# Tuning a nanobody against MPT70

The binder covers a surface of the bacterial immunogenic protein MPT70 where helices, strands and loops meet, mixing hydrophobic and charged side chains.

Target sequence: MDNTLRGTGPFTLFAPIDKAFERLPQETKDTLWANKSKLKQVLSYHVVKGKLTADDLKDGQQIQTLEGHKFTVRRDGGTIYIDKAVLKVSNIPCSNGELHVLEDVIMPPLAK

Starting nanobody: EVQLVESGGGLVRAGGSLRLSCAASLRTFDFIIITMGWFRQDPGKEREFVAAIMWRSSYTSYPDSVKGRFTISKDNARNAVYLQMNNLKPEDTAVYYCAVLALSAEHDRIEDYWGQGTQVTVSS

Predicted structure:
């Protein structure tokens, strides 16, 4: 058992494009940036511990995020979806793991 | 640990301009910067969001109260952000705090870090 890997990364980040943020309703954007706790929650939903390449993302898979809830991977017609967001660019090198680009912001299930 | 160093505050007349700077000092393997930004606070009130920039994509966000007057920019190589404040109004008077949201590898979570603040005073 290799316990040294649990606390040092790597991480996989699912980063929305600029237009994904722009498309959010204005009220949502205002609330998100004014509320650091909510912002951290939403951003944490875009982060997974470990290195996940596009090939590692299997159809129907549910993957635990740093936020705590899982998102669902779907593969349809050669397109990968993270929840409802299209994975636009995959497997971008990152110093601390793997980076993928999403078409939309993904939101954690109802706030707890 | 992330340490933030702010500068650029001061006294200016209404209609004037100021440029704030903030640099983050962090150990590369311990943290990934997700976003940096500026908040401001009047005594006895909660901090108010002023500007943010997403670290990878450069997406910027501002509340209506400063949109068109303030511009945030960044220098990824220096882990720094800047706030250009134009057409300043007396209501912009506040302590301005630099903030960073960074992914902590030690704690496996996104954490917020804050500077000590810099005073901006806009006289009529």
């Amino acid at each position: 058992m290799d316990n040294t890997l649990r606390g040092t990364g790597p991480f996989t980040l699912f980063a929305p494009i600029d237009k994904a943020f722009e498309r959010l309703p204005q009220e949502t954007k205002d609330t998100l940036w004014a509320n650091k706790s909510k912002l951290k929650q939403v951003l944490s939903y875009h982060v997974v511990k470990g290195k996940l390449t596009a090939d590692d993302l299997k159809d129907g898979q549910q993957i635990q995020t740093l936020e705590g809830h899982k998102f669902t991977v779907r593969r349809d017609g050669g397109t990968i979806y993270i929840d409802k967001a299209v994975l636009k660019v995959s497997n971008i090198p990152c110093s601390n793991g793997e980076l993928h680009v999403l078409e939309d912001v993904i939101m954690p299930p109802l706030a707890k | 640990e992330v340490q933030l160093v702010e500068s650029g505050g001061g006294l200016v007349r209404a209609g004037g301009s100021l440029r704030l700077s903030c640099a983050a000092s962090l150990r590369t393997f311990d943290f990934i910067i997700i976003t940096m930004g500026w908040f401001r606070q009047d005594p006895g009130k909660e901090r108010e969001f002023v500007a943010a920039i997403m670290w990878r994509s450069s997406y910027t966000s501002y509340p209506d109260s400063v949109k068109g007057r303030f511009t945030i920019s960044k220098d990824n190589a220096r882990n720094a952000v800047y706030l250009q404040m134009n057409n300043l109004k007396p209501e912009d008077t506040a302590v301005y705090y630099c903030a960073v949201l960074a992914l902590s590898a030690e704690h496996d979570r996104i954490e917020d870090y804050w500077g000590q603040g810099t005073q901006v005073t806009v006289s009529s």

All structures and outcomes here are computed, not measured. Numbering is sequential along each chain, without an antibody scheme. Each variant makes replacements in the reference, the best nanobody so far, and is compared with it.

## Variant 1

Problem: In CDR3, Leu101 packs against target Leu39 and Lys40, and Leu103 against target Phe11 and Val47. What does L101S+L103Y do?

Solution: Predicted affinity decreases sharply, and the reference stays. No reliable binding mode emerges. Serine may supply too little hydrophobic surface, or tyrosine too much bulk.

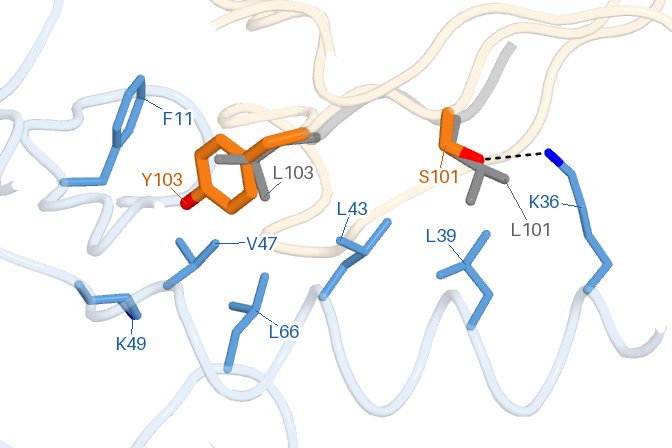
L101S+L103Y near target Phe11, Leu39 and Val47, with old side chains gray, new ones orange and target residues blue. Each close-up shows one of several predicted models, with close polar atoms joined by dashes; the text counts only contacts that most of the models share.

## Variant 2

Problem: CDR1 Ile32 touches target Asn96, and CDR3 Asp108 forms a salt bridge with target Lys49. How does I32N+D108E fare?

Solution: The score is essentially unchanged, so neither is kept. Asn32 has no lasting contact, while Glu108 retains the bridge and reaches target Phe11. A loss and a gain may cancel.

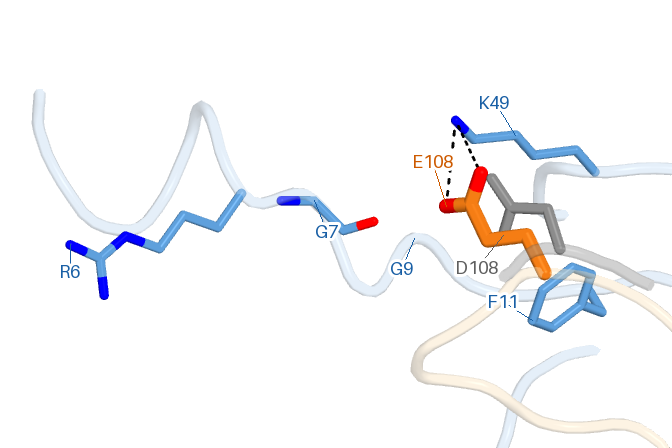
D108E beside target Phe11 and Lys49.

## Variant 3

Problem: CDR1 Thr35 only grazes target Trp33 and Leu43. What follows from T35D?

Solution: The modelled interaction gets stronger, making this the reference. Asp35 forms a salt bridge with target Lys36, which loses its bridge to binder Asp112 but gains packing from binder Phe39 and Leu101. Giving an underused position a complementary charge probably explains the gain.

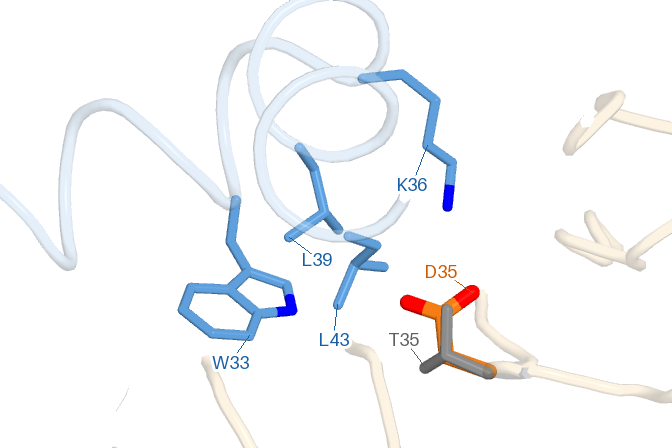
T35D near target Trp33 and Lys36.

## Variant 4

Problem: CDR2 Met54 lies against target Phe21, Trp33 and Leu43. What is the effect of M54I?

Solution: It is predicted to diminish binding and is dropped. Ile54 holds both aromatic residues but loses Leu43, suggesting that methionine's flexible reach suits this patch.

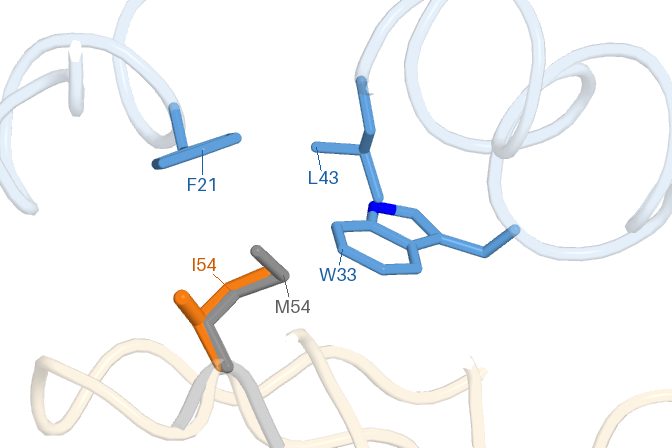
M54I among target Phe21, Trp33 and Leu43.

## Variant 5

Problem: Met54 covers that same patch, CDR2 Ser57 hydrogen-bonds to target Asp18, and CDR3 Ile110 touches target Lys40, Leu43 and Ser44. What about M54K+S57E+I110L?

Solution: The variant is far inferior by the score and is discarded. Its placement on the target is uncertain. Lys54 could bury a charge and Glu57 could repel Asp18, but neither is tested alone.

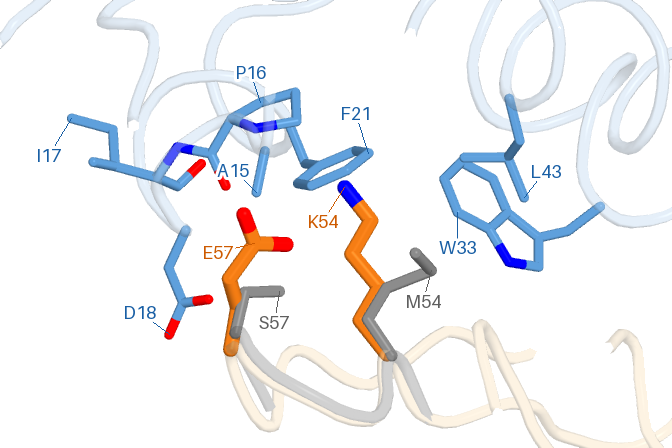
M54K+S57E laid onto the earlier design's pose, near target Asp18, Phe21 and Trp33.

## Variant 6

Problem: Leu101 contacts target Lys36, Leu39 and Lys40, while Ile110 contacts target Lys40, Leu43 and Ser44. How does L101I+I110L compare?

Solution: Predicted affinity increases, and both replacements are carried forward. Ile101 adds Leu43, Leu110 narrows to Leu43 alone, and binder Asp112 now packs against Lys40. The rearranged branching may fit this helix better, though neither replacement can be credited separately.

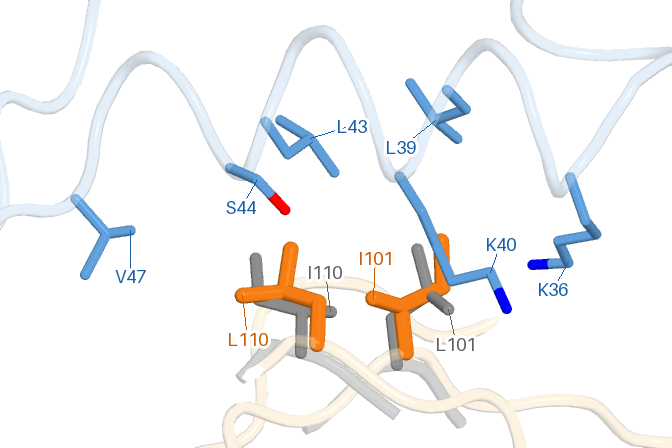
L101I+I110L along target Leu39, Lys40 and Leu43.

## Variant 7

Problem: Asp108 now touches target Phe11 as well as bridging to Lys49. What does D108E do alone?

Solution: This variant is superior by the score and becomes the reference. Glu108 keeps both partners and hydrogen-bonds to target Thr8, plausibly thanks to its extra methylene. In variant 2, I32N or the different background may have masked this benefit.

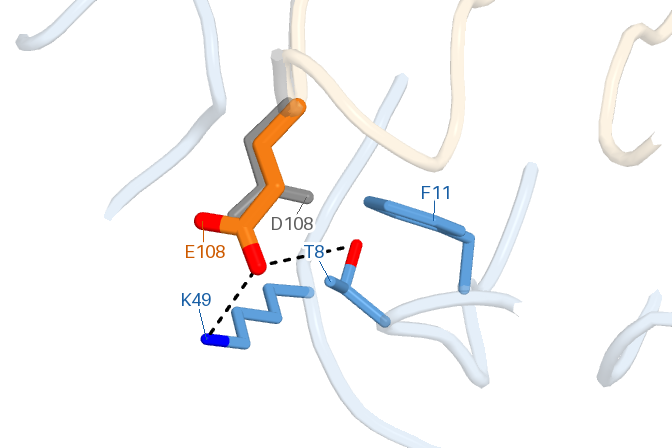
D108E with target Thr8, Phe11 and Lys49.

## Variant 8

Problem: CDR3 Ala105 makes a backbone hydrogen bond to target Thr8. What comes of A105R?

Solution: Predicted affinity holds level, and the reference stands. Arg105 adds a hydrogen bond to Thr8's backbone and packs against target Thr8, Phe11 and Asn96. The cost of ordering a long side chain may offset these contacts.

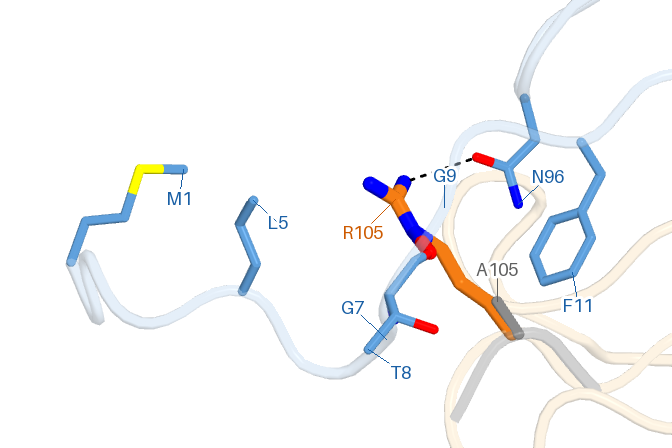
A105R near target Thr8, Phe11 and Asn96.

## Variant 9

Problem: CDR1 Phe29 and Phe31 have no persistent target partners, and CDR3 Arg109 just brushes target Leu66. What does F29T+F31M+R109L do?

Solution: The modelled interaction gets weaker, so all are dropped. Contacts at these positions are unchanged and do not explain the loss; altered loop shape is one possibility.

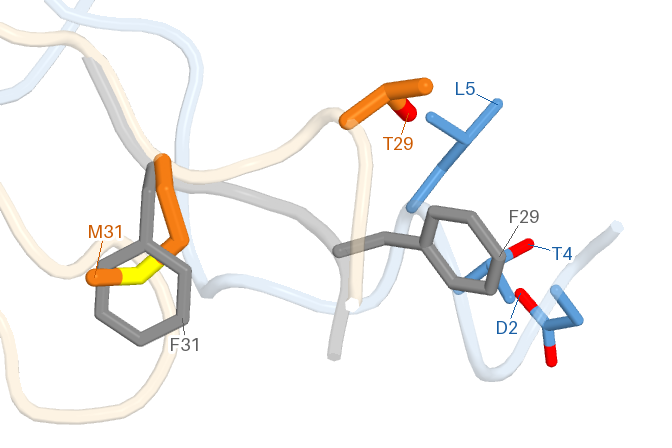
F29T+F31M with target Asp2, Thr4 and Leu5.

## Variant 10

Problem: CDR1 Ile34 touches target Leu43, CDR2 Arg56 rests on target Ala15 and Leu99, and Ala105 bonds to target Thr8. How does I34L+R56I+A105R fare?

Solution: The combination is predicted to boost binding and becomes the reference. Leu34 makes only glancing contact, Ile56 adds target Leu13, and Arg105 packs against target Thr8 and Phe11. Isoleucine plausibly suits its nonpolar surroundings better than arginine, but its contribution is not isolated.

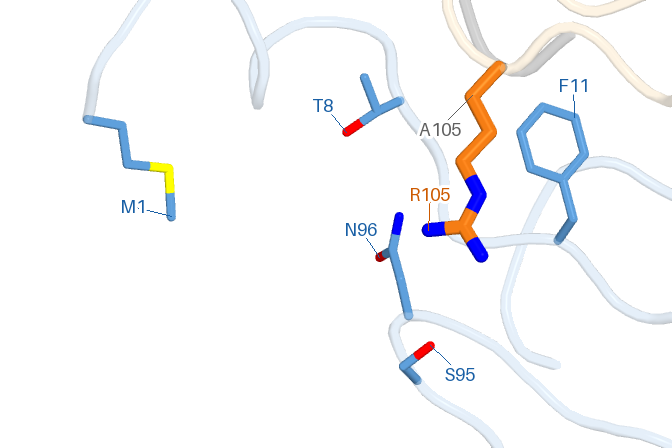
A105R beside target Thr8 and Phe11.

## Variant 11

Problem: Ile101 packs against target Lys36, Leu39, Lys40 and Leu43. What happens with I101T?

Solution: The modelled interaction is about as strong as before, and Ile101 stays. Thr101 trades that packing for a hydrogen bond to Lys36, which may compensate. Evidently this position need not be strictly hydrophobic.

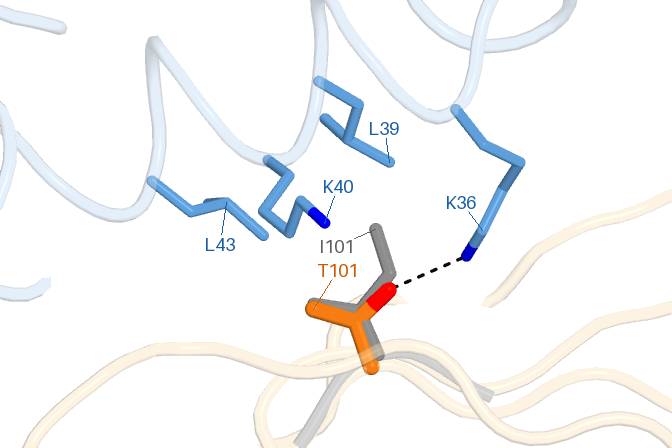
I101T among target Lys36, Leu39, Lys40 and Leu43.

## Variant 12

Problem: CDR3 Asp112 forms a salt bridge with target Lys40. What is the effect of D112Y?

Solution: Predicted affinity decreases greatly, so Asp112 remains. Tyr112 leans on target Lys36, framework Trp114 loses its contact there, and the binder shifts. Losing the charge pair while adding bulk is the likely cause.

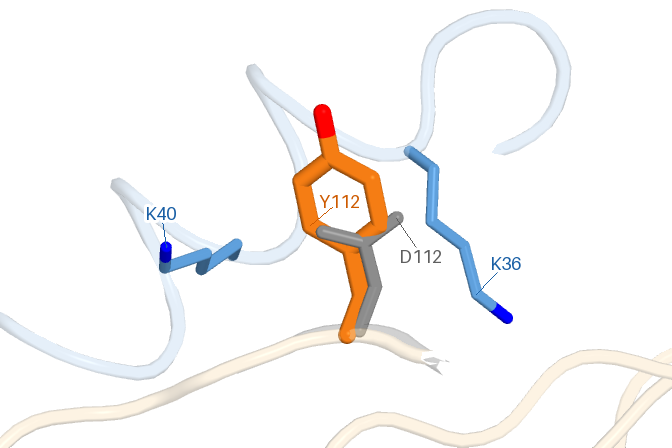
D112Y near target Lys36 and Lys40.

## Variant 13

Problem: Arg105 touches target Thr8 and Phe11, Arg109 skims target Leu66, and Leu110 meets target Lys40, Leu43 and Ser44. What about R105K+R109S+L110F?

Solution: The modelled interaction gets much weaker, and the reference is retained. Ser109 has no steady partner, and Phe110 trades Leu43 for target Val47 and Leu66. Binder Ile101 also loses Leu43, while Lys105 and Glu108 lose Phe11. The larger ring may disturb CDR3 packing, though any of the replacements could contribute.

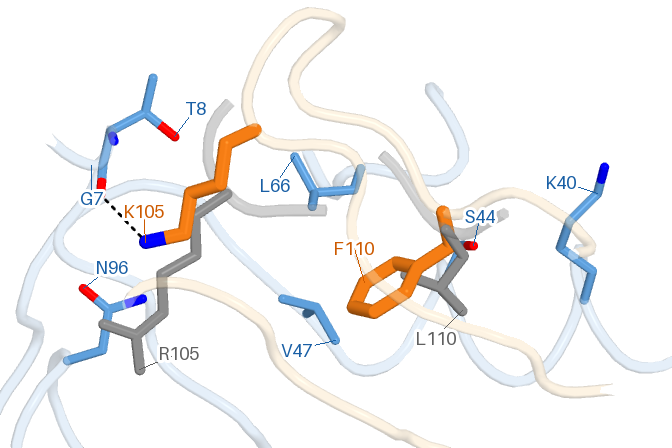
R105K+L110F near target Thr8, Lys40, Val47 and Leu66.

## Variant 14

Problem: CDR2 Ser61 sits against target Trp33. What does S61V do?

Solution: The score hardly moves, and serine stays. Val61 also packs against Trp33, while binder Asp35 gains a hydrogen bond to that residue and binder Tyr59 loses contact with it. Either small side chain seems acceptable.

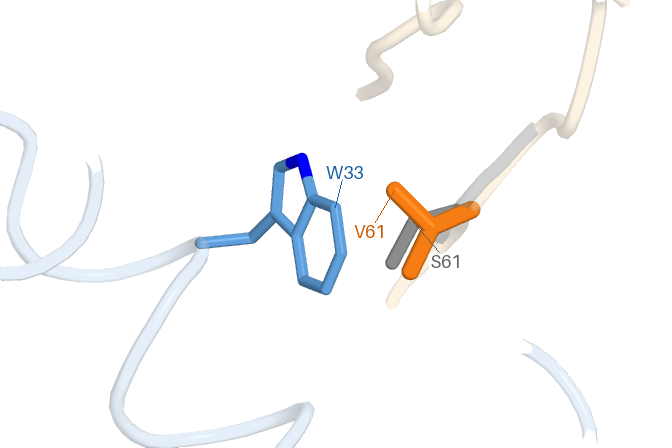
S61V against target Trp33.

## Variant 15

Problem: CDR3 Ala99 makes marginal contact with target Lys36. How does A99F compare?

Solution: Predicted binding is similar, so alanine is retained. Phe99 packs against Lys36, but further covering an already well-engaged lysine may add little.

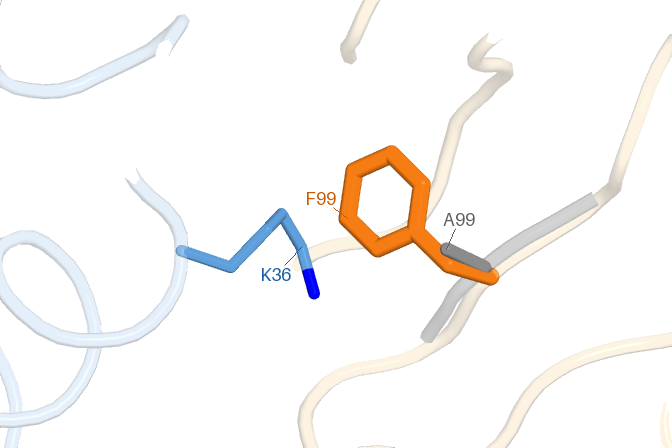
A99F beside target Lys36.

## Variant 16

Problem: Ile56 covers target Leu13, Ala15 and Leu99; Ile101 meets target Lys36, Leu39, Lys40 and Leu43; CDR3 Glu111 grazes target Lys40. What follows from I56F+I101D+E111Y?

Solution: The set is predicted to diminish binding severely and is dropped. Phe56 keeps only Leu13, Asp101 bridges to Lys36 but loses Leu39 and Lys40, and Tyr111 remains peripheral. Poorer packing, or a second acid near binder Asp35, may outweigh the new bridge.

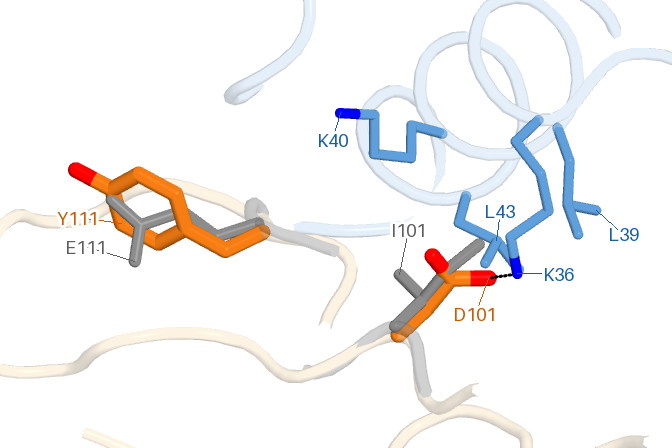
I101D+E111Y near target Lys36, Leu39, Lys40 and Leu43.

## Variant 17

Problem: CDR2 Tyr59 spans target Asp18, Phe21, Glu22 and Trp33. What does Y59T do?

Solution: It is inferior by the score, and tyrosine stays. Thr59 hydrogen-bonds to Asp18 and touches Phe21 but loses Glu22 and Trp33, probably because it lacks the ring's breadth.

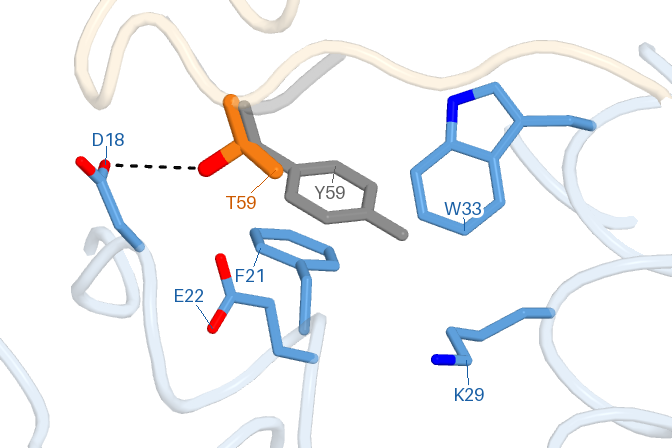
Y59T near target Asp18, Phe21, Glu22 and Trp33.

## What this target wants

The best design is variant 10, carrying I34L+T35D+R56I+L101I+A105R+D108E+I110L. It is far superior to the start by the score, with a confidently predicted interface.

Final nanobody: EVQLVESGGGLVRAGGSLRLSCAASLRTFDFIILDMGWFRQDPGKEREFVAAIMWISSYTSYPDSVKGRFTISKDNARNAVYLQMNNLKPEDTAVYYCAVIALSREHERLEDYWGQGTQVTVSS

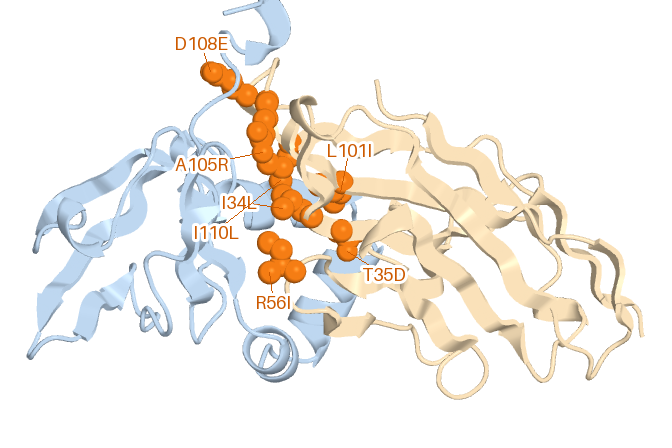
The final complex, with the target pale blue, the binder pale orange and side chains differing from the start as orange spheres.

The predictions favor binder acids facing the target's lysines: Asp35 for Lys36, Asp112 for Lys40 and the longer Glu108 for Lys49. They also favor flexible Met54 and broad Tyr59 over target Phe21 and Trp33.

Aliphatic side chains complete the interface, though support comes from combined replacements: Ile56 on target Leu13, Ala15 and Leu99, Ile101 and Leu110 around target Leu43, and Leu103 on target Phe11. There is latitude for threonine at binder position 101, valine at 61, phenylalanine at 99, and alanine or arginine at 105.

The predictions argue against shortening Met54, shrinking Tyr59 or exchanging Asp112 for an aromatic residue. More tentatively, avoid charges at binder positions 54 and 101, an acid at 57 facing target Asp18, and bulky rings at 56, 103 and 110.